The target was a protein-glutamate methylesterase from Bacteroidota, possibly just one domain of it.

Target sequence: MNIPDQKFKVVVIGGSAGSFSVVSRILSQLDPSFSVPIVLCLHRLKHIRSGLVEGLNMKSKIPVVEPYDKDKLRPGIAMLAPSNYHLFVEFDGTVSLSTEEVNNHSRPSIDYAFSSAAFAFREKALGIILTGANRDGAQGIKCIHDKKGFTIVQDPASCEVDTMPRAALKLFTPNQVLKPDEIVQVLNQLKG

Starting binder: DDIDFESWSDEQLEAFAKFFARRLRGAFRLLARGKNPGEIMERIADLLRNFARAQAVRARRRRQ

This is the structural model for those sequences.
Amino acid sequence: MNIPDQKFKVVVIGGSAGSFSVVSRILSQLDPSFSVPIVLCLHRLKHIRSGLVEGLNMKSKIPVVEPYDKDKLRPGIAMLAPSNYHLFVEFDGTVSLSTEEVNNHSRPSIDYAFSSAAFAFREKALGIILTGANRDGAQGIKCIHDKKGFTIVQDPASCEVDTMPRAALKLFTPNQVLKPDEIVQVLNQLKG
Amino acid sequence: DDIDFESWSDEQLEAFAKFFARRLRGAFRLLARGKNPGEIMERIADLLRNFARAQAVRARRRRQ
């Protein structure tokens, strides 16, 4: 397993169908000393808006929060993109939230979260695409790849719905294709 | 080391016009504050180059 050597400024994780259970599993297995900021951009049901952050926090080794506009990325904090806003990773290490026009039929746009991280942090961005039922995120994680960031695609064989990972694999060869437990291994070896 | 905009759909290119505009507005605000001007100028140049490349593809497709 090739472990990335660079120090990362952000890990961005995108997914939809089946992704909440995978994210919960990943967060529960992180080292308590994990120090890289995480942005979670997950498509979720419109009617289930409370309880999700609390549910993730029950098992997570690191705090999970929903950010306000202009909140700073913080070491070892996971930010869950709020429903109905686009989340952007900013050059100055903050996040911004927007209700601007929906692209790819969803807010938050996974493409926007990945692409903003790619332009903000280039080789210091790490992108992860998980199980999901649409193509949102595939072009954005390719932006991370093209800007020399590190890219991980969840192994389609381990996905509840493999549409999102396969869309990414059609566009480029990621640095790694990994099962959820292997993703945890990589994350626990990152330097912040 | 750059994005392949030729592979993007018209819809993706249009969506990213708003993305680039937002990124540029944010970067110019940071520049106006005077903090790290060399680094911020480099980021603005990167954003402008990619925006121009994406817009060139859009313009060419409109002429077909």

All structures and binding outcomes here were predicted by computation, with no experiment behind them.

The first mutant combined I3T, A15K, E39S and L47F, and its predicted binding fell below that of the starting binder, which remained the template (the best design so far). In the binder's first helix, Lys15 formed salt bridges with target Asp111 and Asp136, and in its second, Phe47 reached target Phe91. However, loop residue Thr3 gave up isoleucine's packing against target Phe119 and Cys143, a hydrophobic loss that may have outweighed those additions.

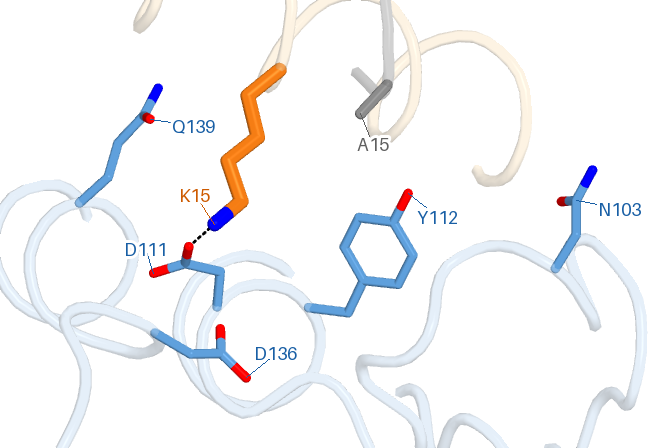
A15K near target Asp111, Tyr112 and Asp136, with the old side chain gray, the new one orange and target residues blue. Each close-up shows one of several predicted models, with close polar atoms joined by dashes; the description keeps to bonds found in a majority of the models.

The L30F, E39H mutant underperformed the template in predicted binding. Binder Leu30 had rested on target Asp92, and the larger phenylalanine also reached Glu90 and Phe91. Binder position 39 still had no lasting contact. The added contacts did not explain the decline.

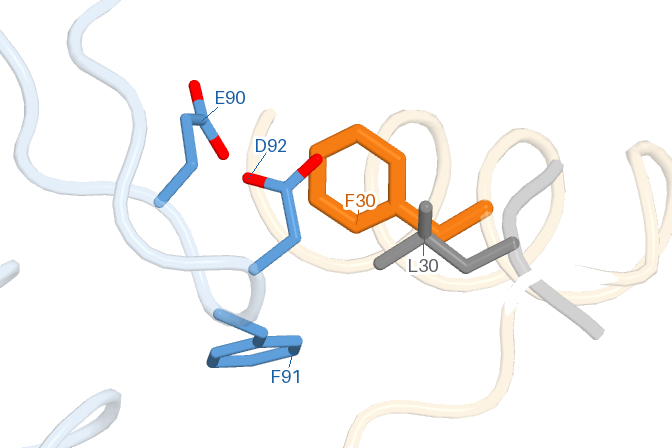
L30F beside target Glu90, Phe91 and Asp92.

With R22P and R23Q, the binder was predicted to grip the target far worse. Both arginines had lain against target Phe88, and binder Arg23 had paired with target Glu90. The mutant could not be placed reliably, perhaps because proline, which lacks a backbone NH, disrupted the first helix.

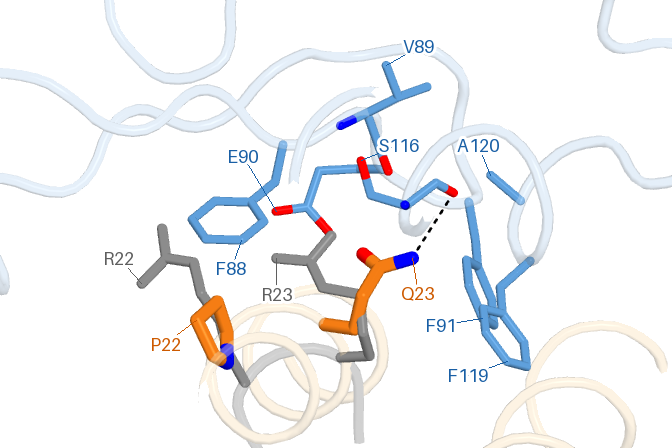
R22P and R23Q near target Phe88, Glu90 and Phe91.

Replacements Q12N, E39N, I40L and N50K cost a great deal of predicted affinity and left the binding position uncertain. Of the original residues, only binder Asn50 had made substantial contact, with target Phe119. A lysine there might have been repelled by target Lys147, although it was not tested alone.

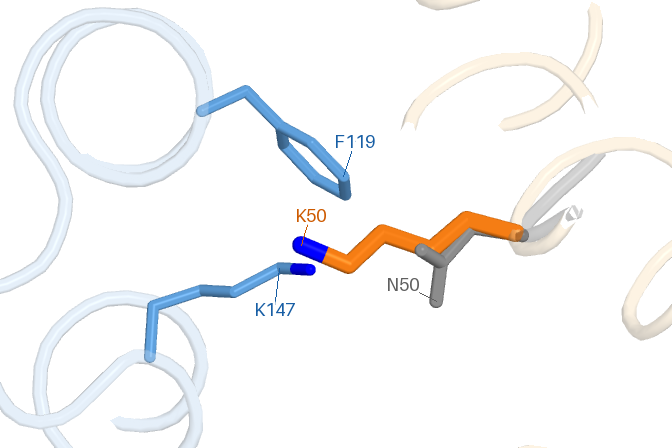
N50K near target Phe119 and Lys147, with the mutant laid onto the template's pose.

After W8F, modelled binding moved sharply upward, and this mutant became the template. The tryptophan, in the binder's opening loop, had packed against target Gln139 and Cys143, whereas phenylalanine kept only Gln139. The smaller ring probably let its neighbours settle: binder Ser7 now hydrogen-bonded to Gln139, and binder Phe16 reached target Asp111.

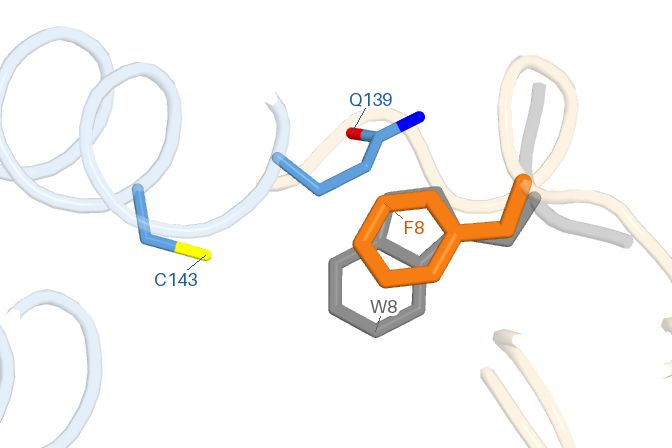
W8F beside target Gln139 and Cys143.

The D1N mutant paralleled the template in predicted binding and was not kept. The binder's terminal aspartate had no stable partner, while asparagine made a backbone hydrogen bond with target Lys147. A bond at such a flexible end may have been worth little.

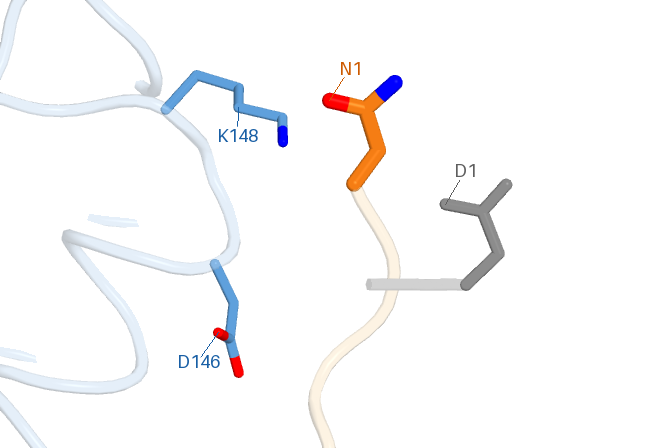
D1N near target Asp146 and Lys148, with the old binder laid onto the new pose.

With E11Y, the binder's computed grip weakened. Binder Glu11 had hydrogen-bonded to Asn104 in a target loop. Tyrosine instead bonded to Asn103 and lay against His105, and its bulk may have suited this polar loop poorly.

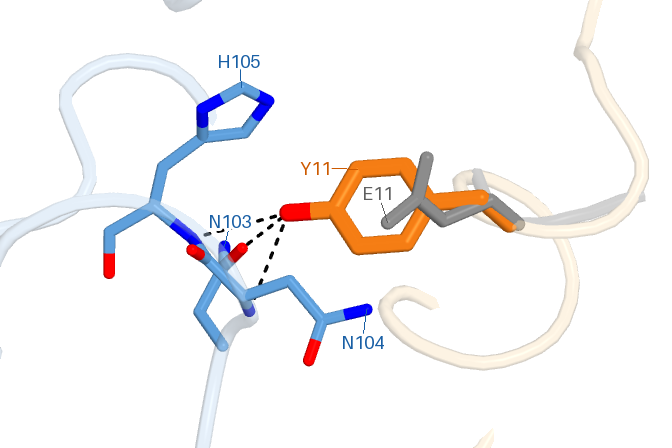
E11Y beside target Asn103, Asn104 and His105.

As a result of E11D, predicted affinity was essentially neither gained nor lost, and the template stood. The shorter acid no longer reached target Asn104. That contact therefore seemed dispensable, suggesting that tyrosine had suffered from what it added.

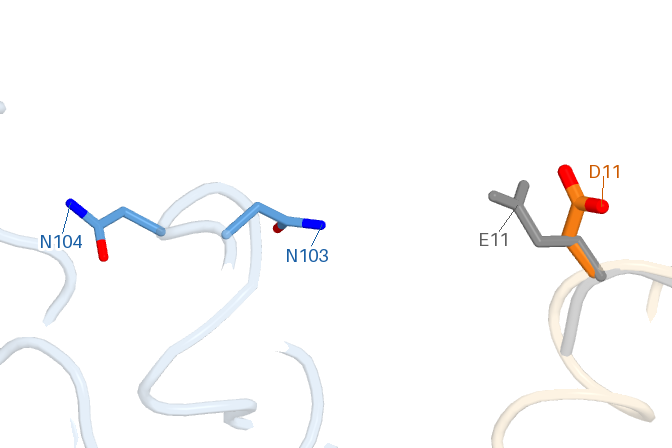
E11D near target Asn103 and Asn104.

Modelled binding dropped steeply after F8L. Leucine only grazed target Gln139, and binder Ser7 lost its hydrogen bonds to that residue. Taken with the tryptophan result, this suggested that the site favored a flat ring of phenylalanine's size.

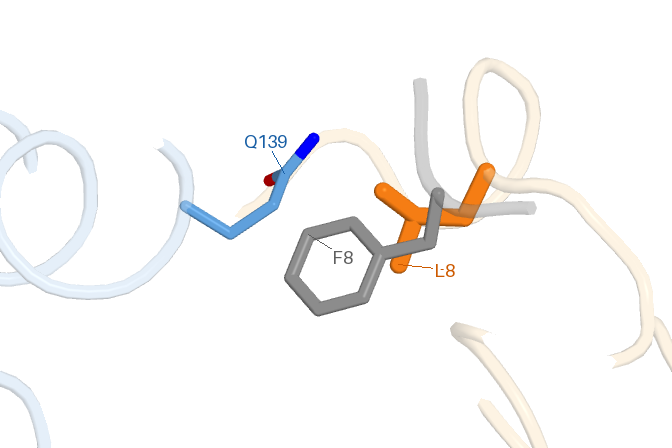
F8L beside target Gln139.

The A15K, R23M mutant outperformed the template in predicted binding and replaced it. Binder Lys15 kept alanine's backbone bond to target Tyr112, adding a hydrogen bond to Ser109 and salt bridges to Asp111 and Asp136. Binder Met23 fitted against target Phe88, Phe91 and Ser116, while binder Arg22 took over the salt bridge to target Glu90. Both replacements suited their surroundings, one acidic and one largely aromatic, but their shares could not be separated. Lys15 had also appeared in the first mutant, so it did not guarantee a gain.

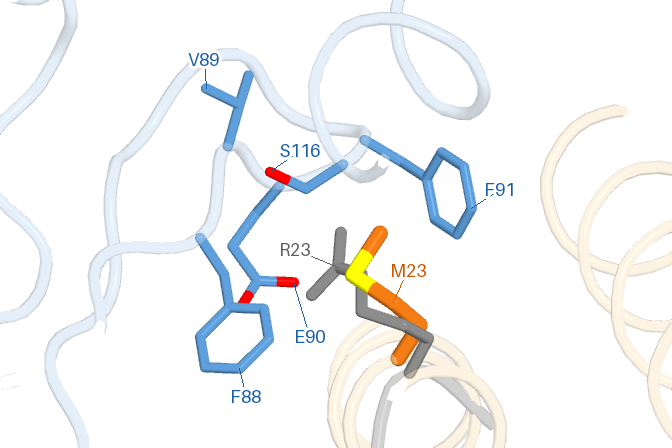
R23M among target Phe88, Glu90, Phe91 and Ser116.

With D1N and R62A, the binder was expected to hold about as well as the template, which was retained. Binder position 1 lost a salt bridge to target Lys148, and position 62 had no persistent contact in either form. The binder's ends again appeared tolerant.

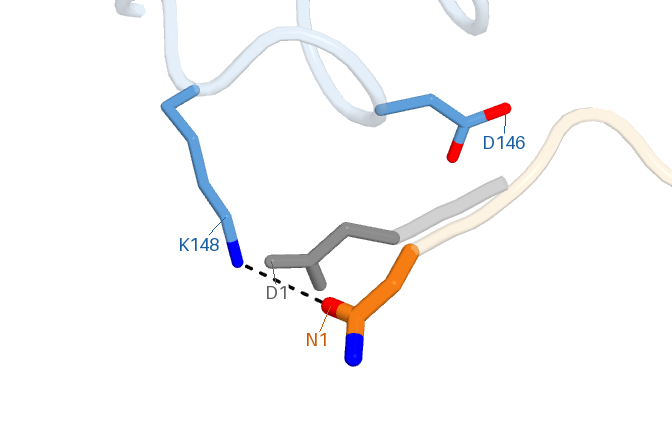
D1N near target Asp146 and Lys148.

R43N and D46W brought a large loss of predicted affinity, with no dependable placement on the target. In the second helix, binder Arg43 had hydrogen-bonded to the backbone of target Phe119 and Ala120, and binder Asp46 had paired with target Arg122 and Lys147. A short asparagine and a bulky, uncharged tryptophan probably could not maintain this network.

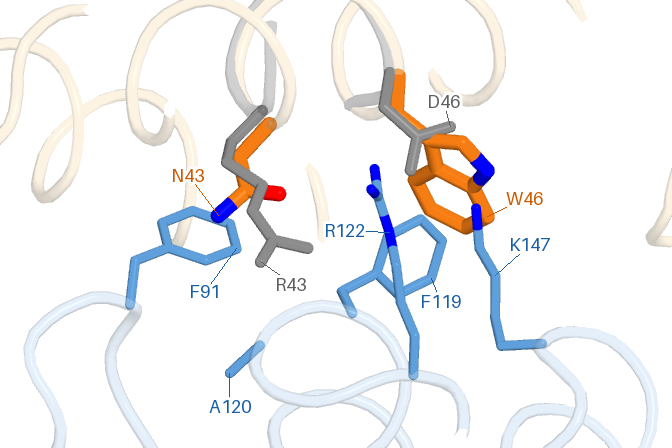
R43N and D46W near target Phe119, Ala120, Arg122 and Lys147, with the mutant laid onto the template's pose.

After S7Q, K15H, R43Y and N50L, computed binding moved far downward. Binder His15 lay against target Phe88 and Tyr112 without lysine's salt bridges, a plausible cost. Binder Tyr43 preserved the backbone bonds but left target Arg122. Binder Gln7 and Leu50 added packing on target Gln139 and Lys147, respectively, without rescuing the combination.

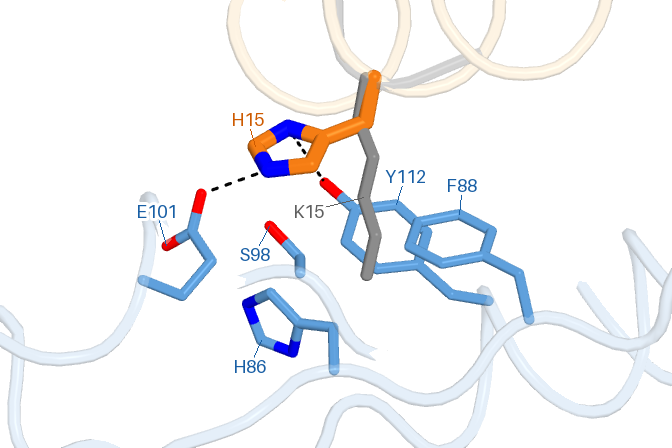
K15H near target Phe88 and Tyr112, with the old binder laid onto the new pose.

The R43Q mutant fell short of the template in predicted binding. Glutamine still touched target Phe91 but lost the backbone bonds to Phe119 and Ala120, and binder Glu42 lost its salt bridge to target Arg122. Arginine's reach and hydrogen bonding apparently outweighed any repulsion from Arg122.

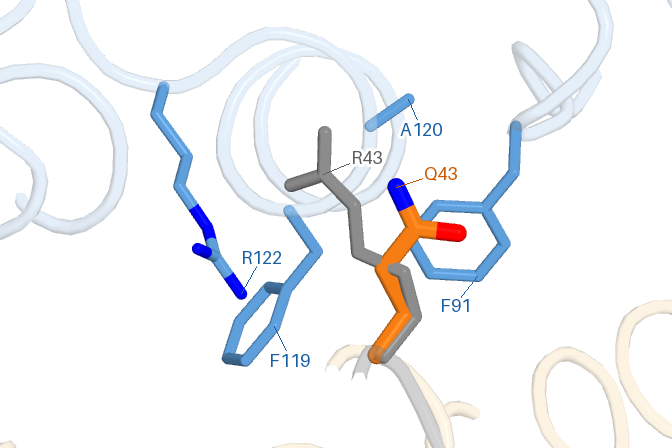
R43Q near target Phe91, Phe119, Ala120 and Arg122.

With D1N, D2E, K18V and R22H, the binder was predicted to grip better, and this mutant became the template. Binder Lys18 had merely brushed target Tyr112, whereas valine packed against Glu100 and Val102. Binder His22 kept arginine's contacts with target Phe88 and Ser96 and exchanged the Glu90 salt bridge for a hydrogen bond. Binder Asn1 bonded to the backbone of target Asp146, Glu2 stayed marginal, and Ser7 regained its bonds to target Gln139. Since D1N had been neutral earlier, the helix replacements were the likelier contributors.

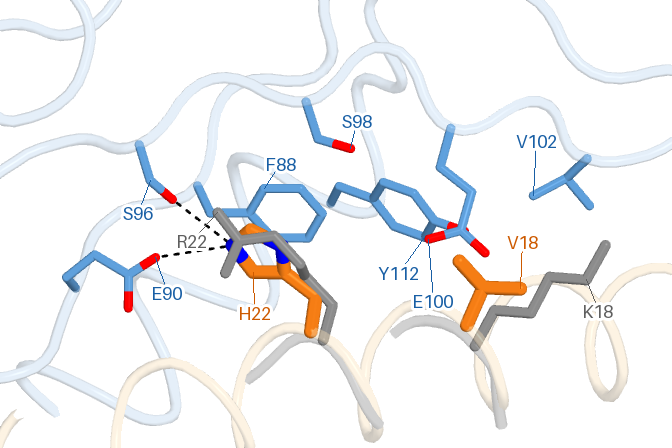
K18V and R22H near target Phe88, Glu90, Ser96, Glu100 and Val102.

Much predicted affinity was lost through F8V, V18I, F19W and E42P. Binder Val8 scarcely reached target Gln139, and the Ser7 bonds vanished, as they had with leucine. Binder Ile18 lost target Glu100, while Pro42 removed the salt bridge to target Arg122 and may have strained the second helix. Binder Trp19 kept all of phenylalanine's partners, leaving its effect unclear.

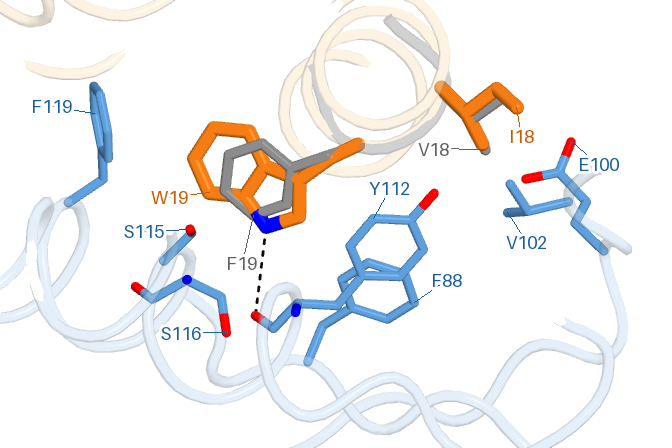
V18I and F19W near target Phe88, Val102, Tyr112 and Phe119.

Following K15H, F16H, H22L and E42Q, modelled binding moved downward. Binder His15 again lacked the salt bridges to target Asp111 and Asp136, and His16 largely withdrew from phenylalanine's contacts with target Asp111, Ser115 and Gln139. Binder Leu22 could not hydrogen-bond to target Glu90 or Ser96, and Gln42 lost target Arg122. Any of these could have contributed.

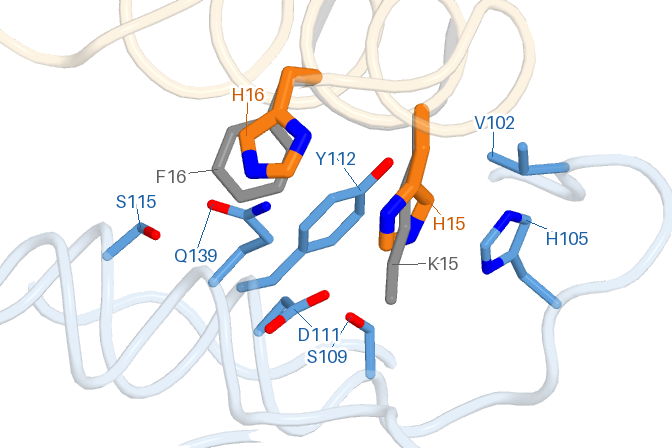
K15H and F16H near target Ser109, Asp111, Tyr112 and Ser115.

The best design carried D1N, D2E, W8F, A15K, K18V, R22H and R23M. It had a confidently modelled interface and was predicted to bind far better than the starting binder.

Final binder: NEIDFESFSDEQLEKFAVFFAHMLRGAFRLLARGKNPGEIMERIADLLRNFARAQAVRARRRRQ

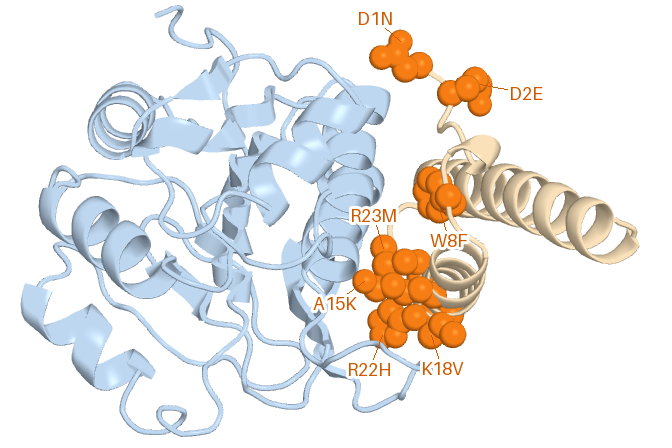
The final complex, with the target pale blue, the binder pale orange and side chains that differ from the start as orange spheres.

Overall, the predictions favored hydrophobic side chains over the target's Phe88, Phe91, Tyr112 and Phe119, supplied by binder Phe19, Phe20, Met23 and Leu47. The clearest single preferences were binder Phe8 against target Gln139 and binder Arg43 reaching the backbone of target Phe119 and Ala120. Support from combined replacements extended to a positive charge at binder position 15 for target Asp111 and Asp136, phenylalanine at 16, a small hydrophobic residue at 18, hydrogen bonding at 22, and acids at 42 and 46 facing target Arg122 and Lys147. The predictions argued against larger or aliphatic residues at binder position 8, tyrosine at 11, a shorter side chain at 43 and, less directly, proline in either helix.